# Side-chain substitutions in a minibinder for ribosomal protein bS20

The starting design was a helical minibinder of 72 residues, set against the small ribosomal subunit protein bS20 from Acidobacteriota.

Target sequence: MANHKSAAKKAAHDVEARLRNRANRSTMKSAIKRFLVAVATGNKAEATTLLPKTLGVVDKACRKGVLHKNAANRYKSRLTLKVNGLA

Starting binder sequence: SQAEINYDRRIYLRALRGAFEILLGDALDKGDRRMARRVRRTYRRARRRIRNTDSERVMDEALDELFALLEQ

This is the structural model for those sequences.
């Protein structure tokens, strides 16, 4: 019988998969959402993989005028801190 | 199952809290009290919606309410 930790990991994977499928729109919101879900599940490997991609999307939003440079810098700093806070 | 729904709700609430912290921190850093009030209000509404539903779709929609503020 699988322990509760194995069941929790499967549920976390399923949630990530569903959100990835629904977030097929490529936008800054979708990138940050996917990243924060990975952080929420405690999946440091996925959060670490997603971080540079998420930071790049924030930078792109800034270049397109969607987000001010100062806001982009603040967002990137706070997103990075979310990964550093994972054990 | 209800266990899976409860787990989904937890994940959505944690993701919502993460977005809230980013948005609130940004608003407070720039002294934008109107945006800070809006972020807090939107967070509380979305949190309530996620707590009061078994529908993952509704949880996702509620999370998106707060995420919409990232472009403000």
């Amino acid at each position: 019988m699988a322990n509760h930790k194995s069941a929790a990991k499967k549920a976390a994977h399923d949630v990530e998969a569903r959100l990835r499928n629904r977030a097929n729109r490529s936008t800054m919101k979708s990138a940050i959402k996917r990243f924060l879900v990975a952080v929420a599940t405690g999946n440091k490997a996925e959060a670490t993989t997603l971080l540079p991609k998420t930071l790049g999307v924030v930078d792109k939003a800034c270049r397109k005028g969607v987000l001010h440079k100062n806001a982009a810098n603040r967002y990137k700093s706070r997103l990075t801190l979310k990964v550093n806070g994972l054990a | 199952s209800q266990a899976e729904i409860n787990y989904d709700r937890r994940i959505y609430l944690r993701a919502l809290r993460g977005a809230f912290e980013i948005l609130l921190g940004d608003a407070l850093d720039k002294g934008d009290r109107r945006m800070a009030r809006r972020v807090r209000r939107t967070y509380r509404r979305a949190r309530r919606r996620i707590r009061n539903t078994d529908s993952e779709r509704v949880m996702d929609e509620a999370l998106d309410e707060l995420f919409a503020l990232l472009e403000q």

The binder met a largely helical, positively charged surface. Its first helix ran past target Ala40 and Thr41 toward Arg74, Tyr75, Arg78 and Lys82. Its third helix and tail lay against target Lys29, Ile32, Lys33 and Leu36. All structures and effects described here are computed predictions, untested by experiment.

## 1. Glutamate 21 to aspartate

The first candidate changed glutamate 21 to aspartate in the binder's first helix, and predicted affinity held about level. Both acids formed a salt bridge with target Lys82, whose flexible side chain could apparently reach the shorter partner. The starting sequence remained the working design.

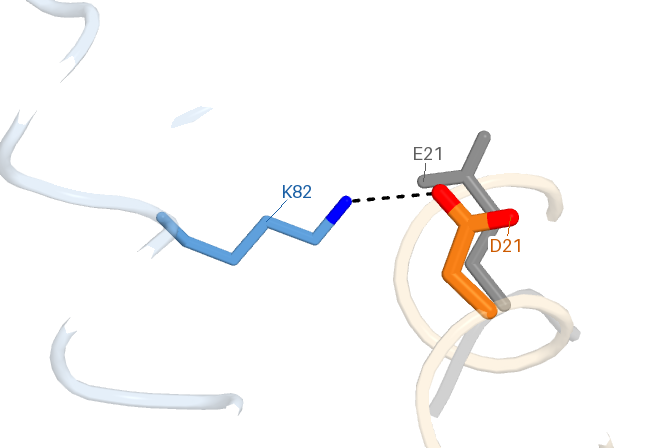
Glutamate 21 to aspartate beside target Lys82, with the old side chain gray, the new one orange and the target residue blue. Only one of the repeated predictions is pictured each time, with dashes for its possible hydrogen bonds; only those that persist from model to model count as bonds in the text.

## 2. Isoleucine 22 to tryptophan

Changing isoleucine 22 to tryptophan made predicted affinity fall sharply. From the first helix, isoleucine had nestled among target Leu36, Tyr75, Arg78 and Leu79. The candidate could not be placed reliably, but a rigid double ring was probably too large for that space.

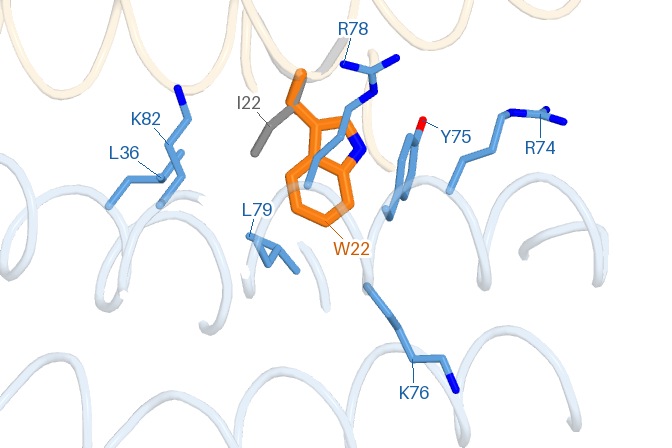
Isoleucine 22 to tryptophan, overlaid on the earlier pose among target Leu36, Tyr75, Arg78 and Leu79.

## 3. Glutamate 56 to phenylalanine

In the third helix, changing glutamate 56 to phenylalanine left predicted affinity about the same. The ring still rested against target Arg18 but gave up salt bridges to Arg18 and Arg22, suggesting that those pairings added little. Glutamate stayed.

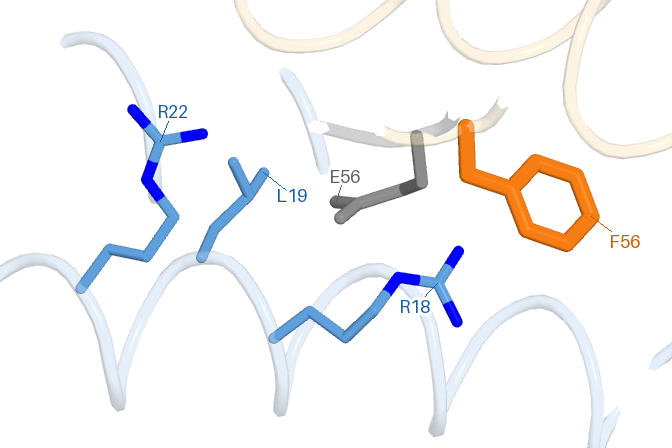
Glutamate 56 to phenylalanine near target Arg18, Leu19 and Arg22.

## 4. Glutamate 21 to arginine

With the substitution of glutamate 21 to arginine, predicted affinity fell steeply. No dependable binding arrangement emerged. The acid had paired with target Lys82, and since aspartate was tolerated, the likely problem was placing one positive charge beside another.

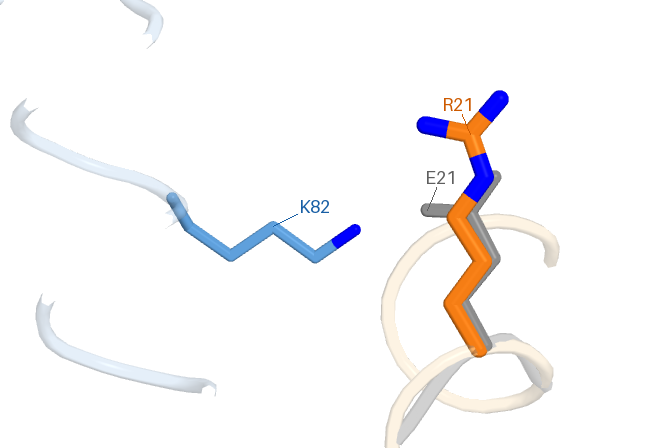
Glutamate 21 to arginine, overlaid on the earlier pose beside target Lys82.

## 5. Arginine 14 to tryptophan

This candidate changed arginine 14 to tryptophan in the first helix, bringing a large fall in predicted affinity. Arginine had lain against target Ala40 and hydrogen-bonded to its backbone. The binder's placement became uncertain, perhaps because a broad ring could not fit where a slender chain had.

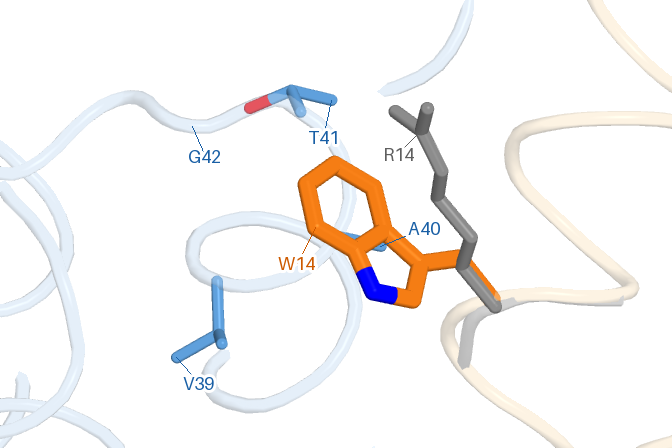
Arginine 14 to tryptophan, overlaid on the earlier pose near target Val39, Ala40, Thr41 and Gly42.

## 6. Aspartate 29 to lysine

Switching aspartate 29 to lysine, late in the first helix, sent predicted affinity far down. Aspartate had touched target Arg74 and formed a salt bridge with Arg78. Both arginines would be expected to repel lysine, which may explain why no convincing complex was modelled.

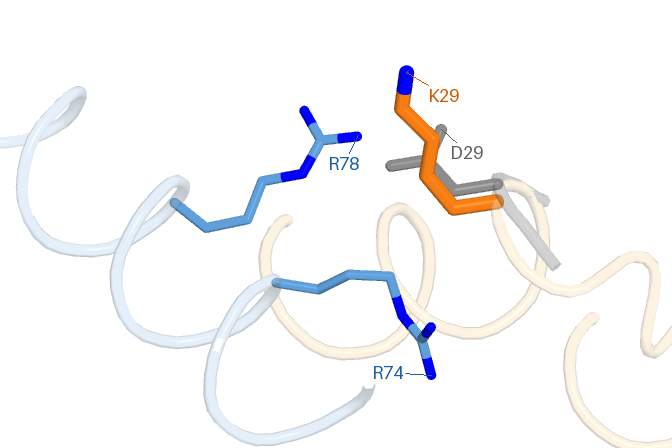
Aspartate 29 to lysine with target Arg74 and Arg78.

## 7. Leucine 63 to lysine

On changing leucine 63 to lysine in the third helix, predicted affinity fell heavily. Leucine had leaned on target Lys33, whose long carbon chain offers a nonpolar surface. The new pose was unreliable, but a second positive charge there plausibly brought repulsion.

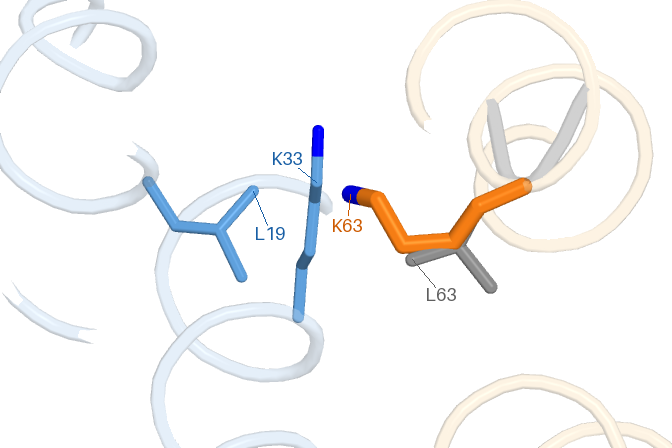
Leucine 63 to lysine, overlaid on the earlier pose near target Leu19 and Lys33.

## 8. Phenylalanine 67 to tyrosine

One helical turn along, changing phenylalanine 67 to tyrosine caused a steep fall in predicted affinity. The ring kept its contacts with target Ile32, Lys33 and Leu36 and added Lys29, while binder Tyr7 gained target Val15. These contacts do not explain the loss, though the added hydroxyl may have been costly to bury.

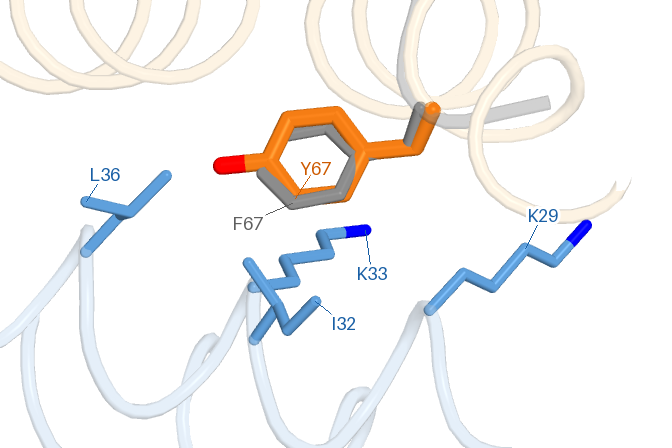
Phenylalanine 67 to tyrosine among target Lys29, Ile32, Lys33 and Leu36.

## 9. Lysine 30 to aspartate

Changing lysine 30 to aspartate in the first helix made predicted affinity rise. Lysine had held its positive charge close to target Arg74, whereas aspartate formed a salt bridge with it. Repulsion had apparently become attraction, and Asp30 entered the working design.

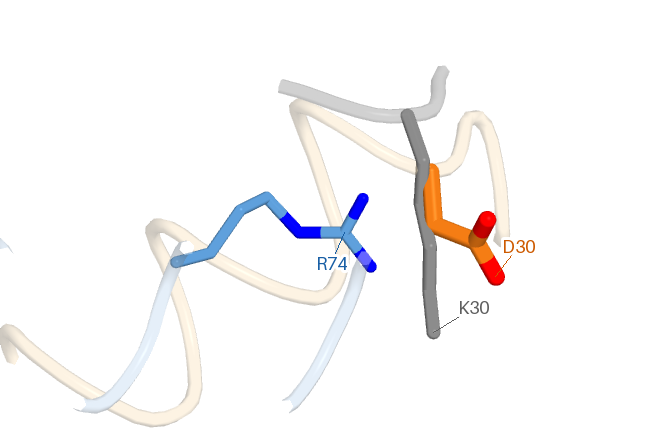
Lysine 30 to aspartate beside target Arg74.

## 10. Aspartate 29 to tyrosine

With binder Asp30 in place, a candidate changed aspartate 29 to tyrosine, and predicted affinity fell sharply. Tyrosine still touched target Arg74, but the salt bridge to Arg78 vanished, the likeliest cause. Farther away, binder Tyr7 lost target Ala11, and binder Glu56 parted from target Arg18.

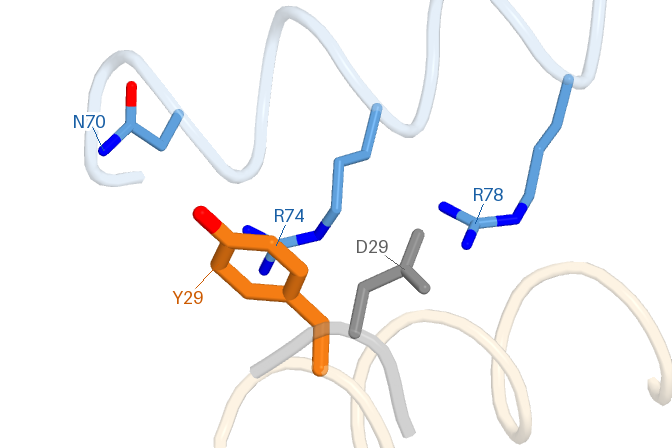
Aspartate 29 to tyrosine near target Asn70, Arg74 and Arg78.

## 11. Aspartate 29 to leucine

Changing aspartate 29 to leucine also lowered predicted affinity greatly. Contact with target Arg74 again survived without the Arg78 salt bridge, and binder Tyr7 and Glu56 lost some packing. Leucine is much nearer aspartate in size, so missing charge seemed a better explanation than bulk.

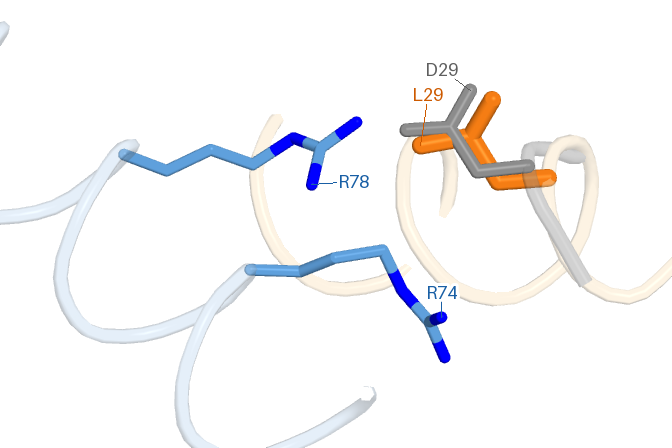
Aspartate 29 to leucine with target Arg74 and Arg78.

## 12. Phenylalanine 67 to leucine

After the substitution of phenylalanine 67 to leucine, predicted affinity rose. In the working design, the ring had touched target Lys29, Ile32, Lys33 and Leu36, and leucine kept only the lysines. Binder Ala15 gained target Leu36, while binder Glu56 and Asp60 lost salt bridges to target Arg18 and Arg22, respectively.

The contacts alone do not account for the gain. Taken with the tyrosine result, it suggests that a smaller nonpolar side chain let the helices settle more comfortably. Leu67 was carried forward.

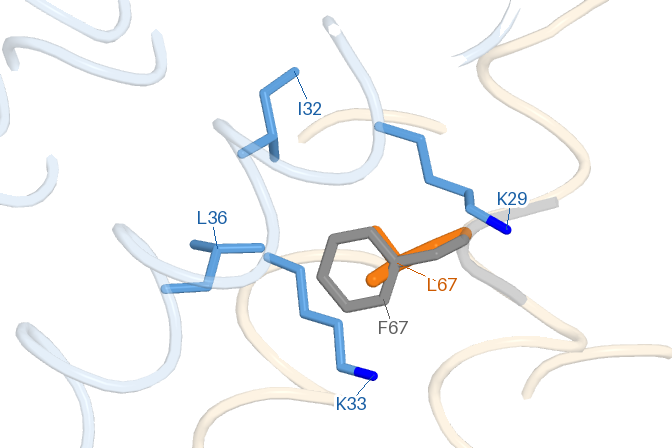
Phenylalanine 67 to leucine among target Lys29, Ile32, Lys33 and Leu36.

## 13. Glutamate 71 to glycine

In the binder's tail, changing glutamate 71 to glycine raised predicted affinity. Glutamate had only grazed target Arg25, Ser26 and Lys29, while glycine's backbone hydrogen-bonded to target Tyr75. Glycine can adopt backbone angles that strain other residues, which may have allowed that bond. Gly71 joined Asp30 and Leu67 in the working design.

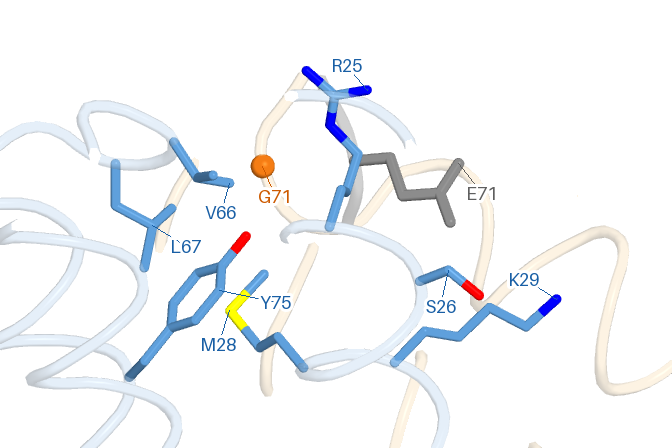
Glutamate 71 to glycine near target Arg25, Ser26, Lys29 and Tyr75.

## 14. Glutamine 72 to tryptophan

At the tip of the tail, a candidate changed glutamine 72 to tryptophan, and predicted affinity fell. Glutamine had merely brushed target Arg25, whereas tryptophan lay against Ile32, Val57, Val58, Ala61, Leu67 and Tyr75 of the target. Binder Gly25 and Asp26 also gained hydrogen bonds. However, binder Ile22 lost target Leu36, and binder Gly71 lost its bond to target Tyr75. Seating the ring may have cost more than it returned.

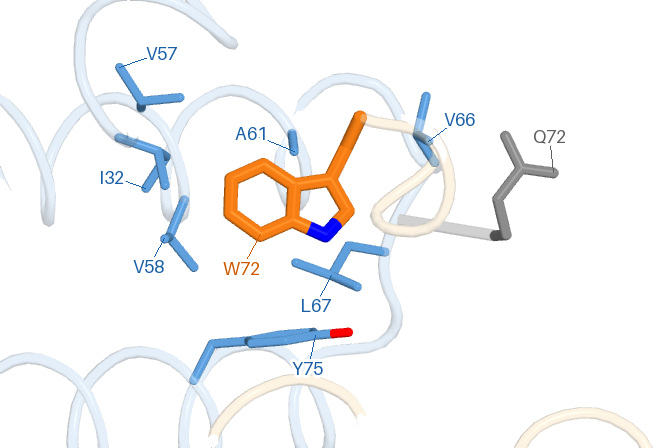
Glutamine 72 to tryptophan near target Ile32, Val57, Val58 and Tyr75, with the old binder overlaid on the new pose.

## 15. Leucine 63 to isoleucine

Changing leucine 63 to isoleucine scarcely moved predicted affinity. Isoleucine made only glancing contact with target Lys33, so leucine's closer packing appeared dispensable as long as the side chain stayed nonpolar. Leucine was retained.

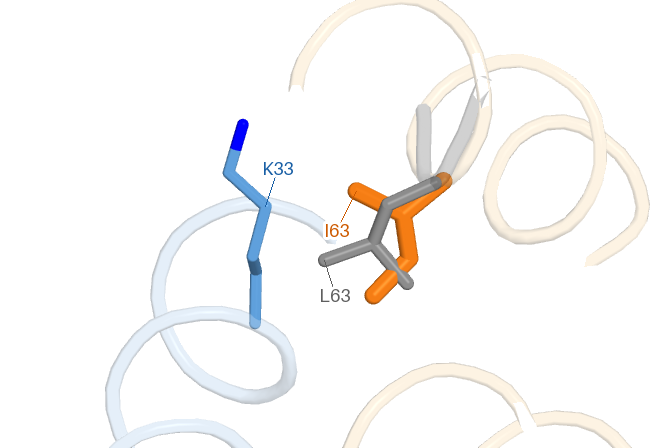
Leucine 63 to isoleucine beside target Lys33.

## 16. Leucine 63 to arginine

When a candidate changed leucine 63 to arginine, predicted affinity plunged. Leucine's contact with target Lys33 gave way to a complex too uncertain to interpret. Lysine had behaved similarly and isoleucine had not, pointing to positive charge as the difficulty.

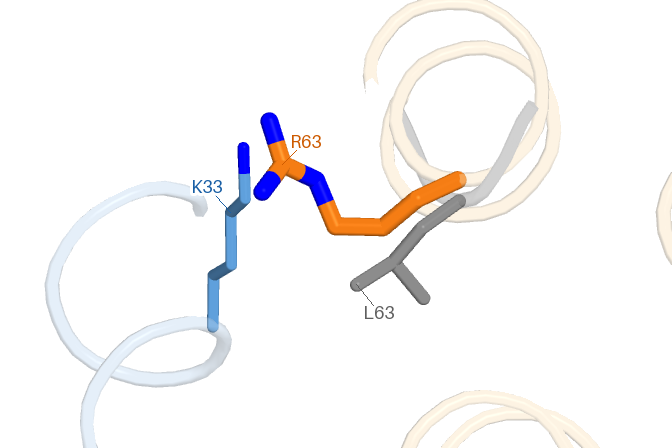
Leucine 63 to arginine, overlaid on the earlier pose beside target Lys33.

## 17. Aspartate 29 to glutamate

The substitution of aspartate 29 to glutamate left predicted affinity essentially steady. The longer acid preserved both the contact with target Arg74 and the salt bridge to Arg78. Set beside lysine, tyrosine and leucine, this suggested that negative charge mattered more than exact length. The working design kept aspartate.

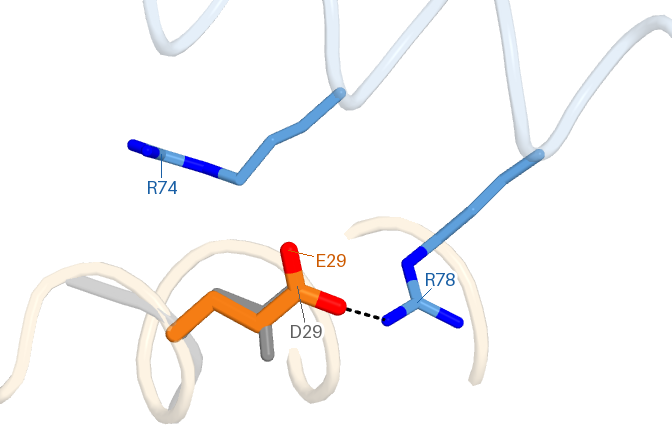
Aspartate 29 to glutamate with target Arg74 and Arg78.

## 18. Arginine 14 to methionine

Changing arginine 14 to methionine made little difference to predicted affinity. Methionine stayed against target Ala40 without the backbone hydrogen bond. Given the tryptophan result, a slim, flexible shape seemed more important than that bond or the charge. Arginine remained.

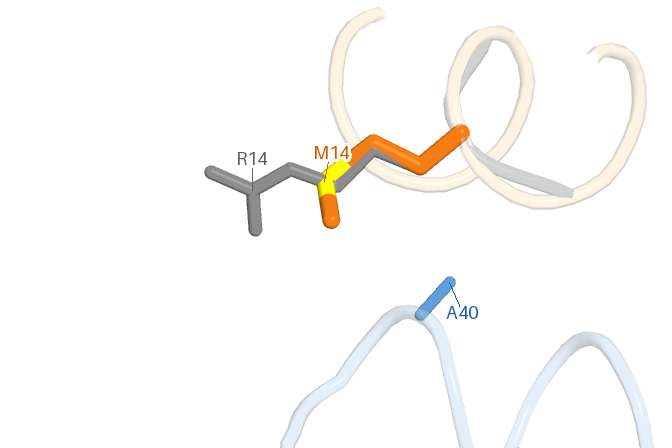
Arginine 14 to methionine beside target Ala40, with the old binder overlaid on the new pose.

## 19. Glycine 71 to phenylalanine

With the change of glycine 71 to phenylalanine, predicted affinity fell. The ring reached target Met28, Val66, Leu67 and Tyr75, and binder Gly25 gained a backbone hydrogen bond to target Arg78. Yet the tail's bond to target Tyr75 disappeared, and binder Ile22 lost target Leu36. As with tryptophan next door, a bulky tail residue appeared to disturb the existing fit, and glycine stayed.

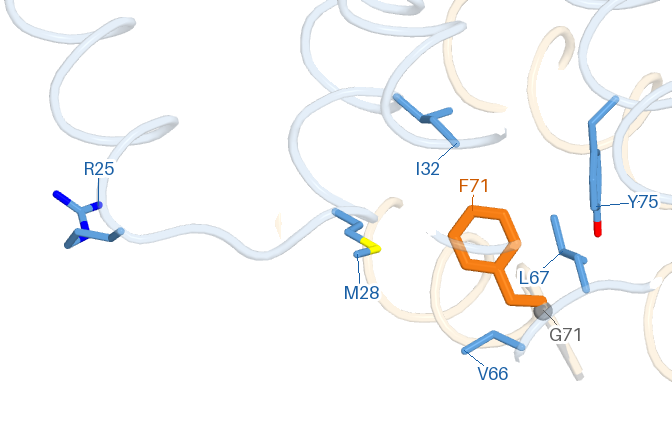
Glycine 71 to phenylalanine near target Met28, Val66, Leu67 and Tyr75.

## The best design and what bS20 asks of a binder

The best design combined lysine 30 to aspartate, phenylalanine 67 to leucine and glutamate 71 to glycine. Its predicted affinity stood far above that of the start, and its interface was modelled with confidence.

Final binder sequence: SQAEINYDRRIYLRALRGAFEILLGDALDDGDRRMARRVRRTYRRARRRIRNTDSERVMDEALDELLALLGQ

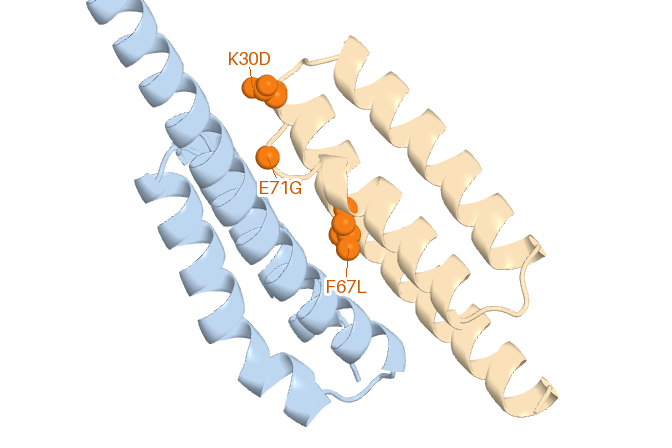
The whole final complex, with the target pale blue, the binder pale orange and the side chains that differ from the start as orange spheres.

The predictions favor acids at binder positions 21, 29 and 30, facing target Lys82, Arg78 and Arg74, respectively. Either acid served at 21 and 29. They also favor moderately sized nonpolar side chains: isoleucine at 22 against target Leu36, Tyr75 and Leu79, leucine or isoleucine at 63 beside target Lys33, and leucine at 67. Binder position 14 suits a slender chain against target Ala40, and position 71 suits glycine, with its backbone bonded to target Tyr75.

The predictions argue against positive charge at binder positions 21, 29, 30 and 63, and against removing the acid at 29. They also disfavor the aromatic rings tried at 14, 22, 67, 71 and 72, even where those rings touched more of the target.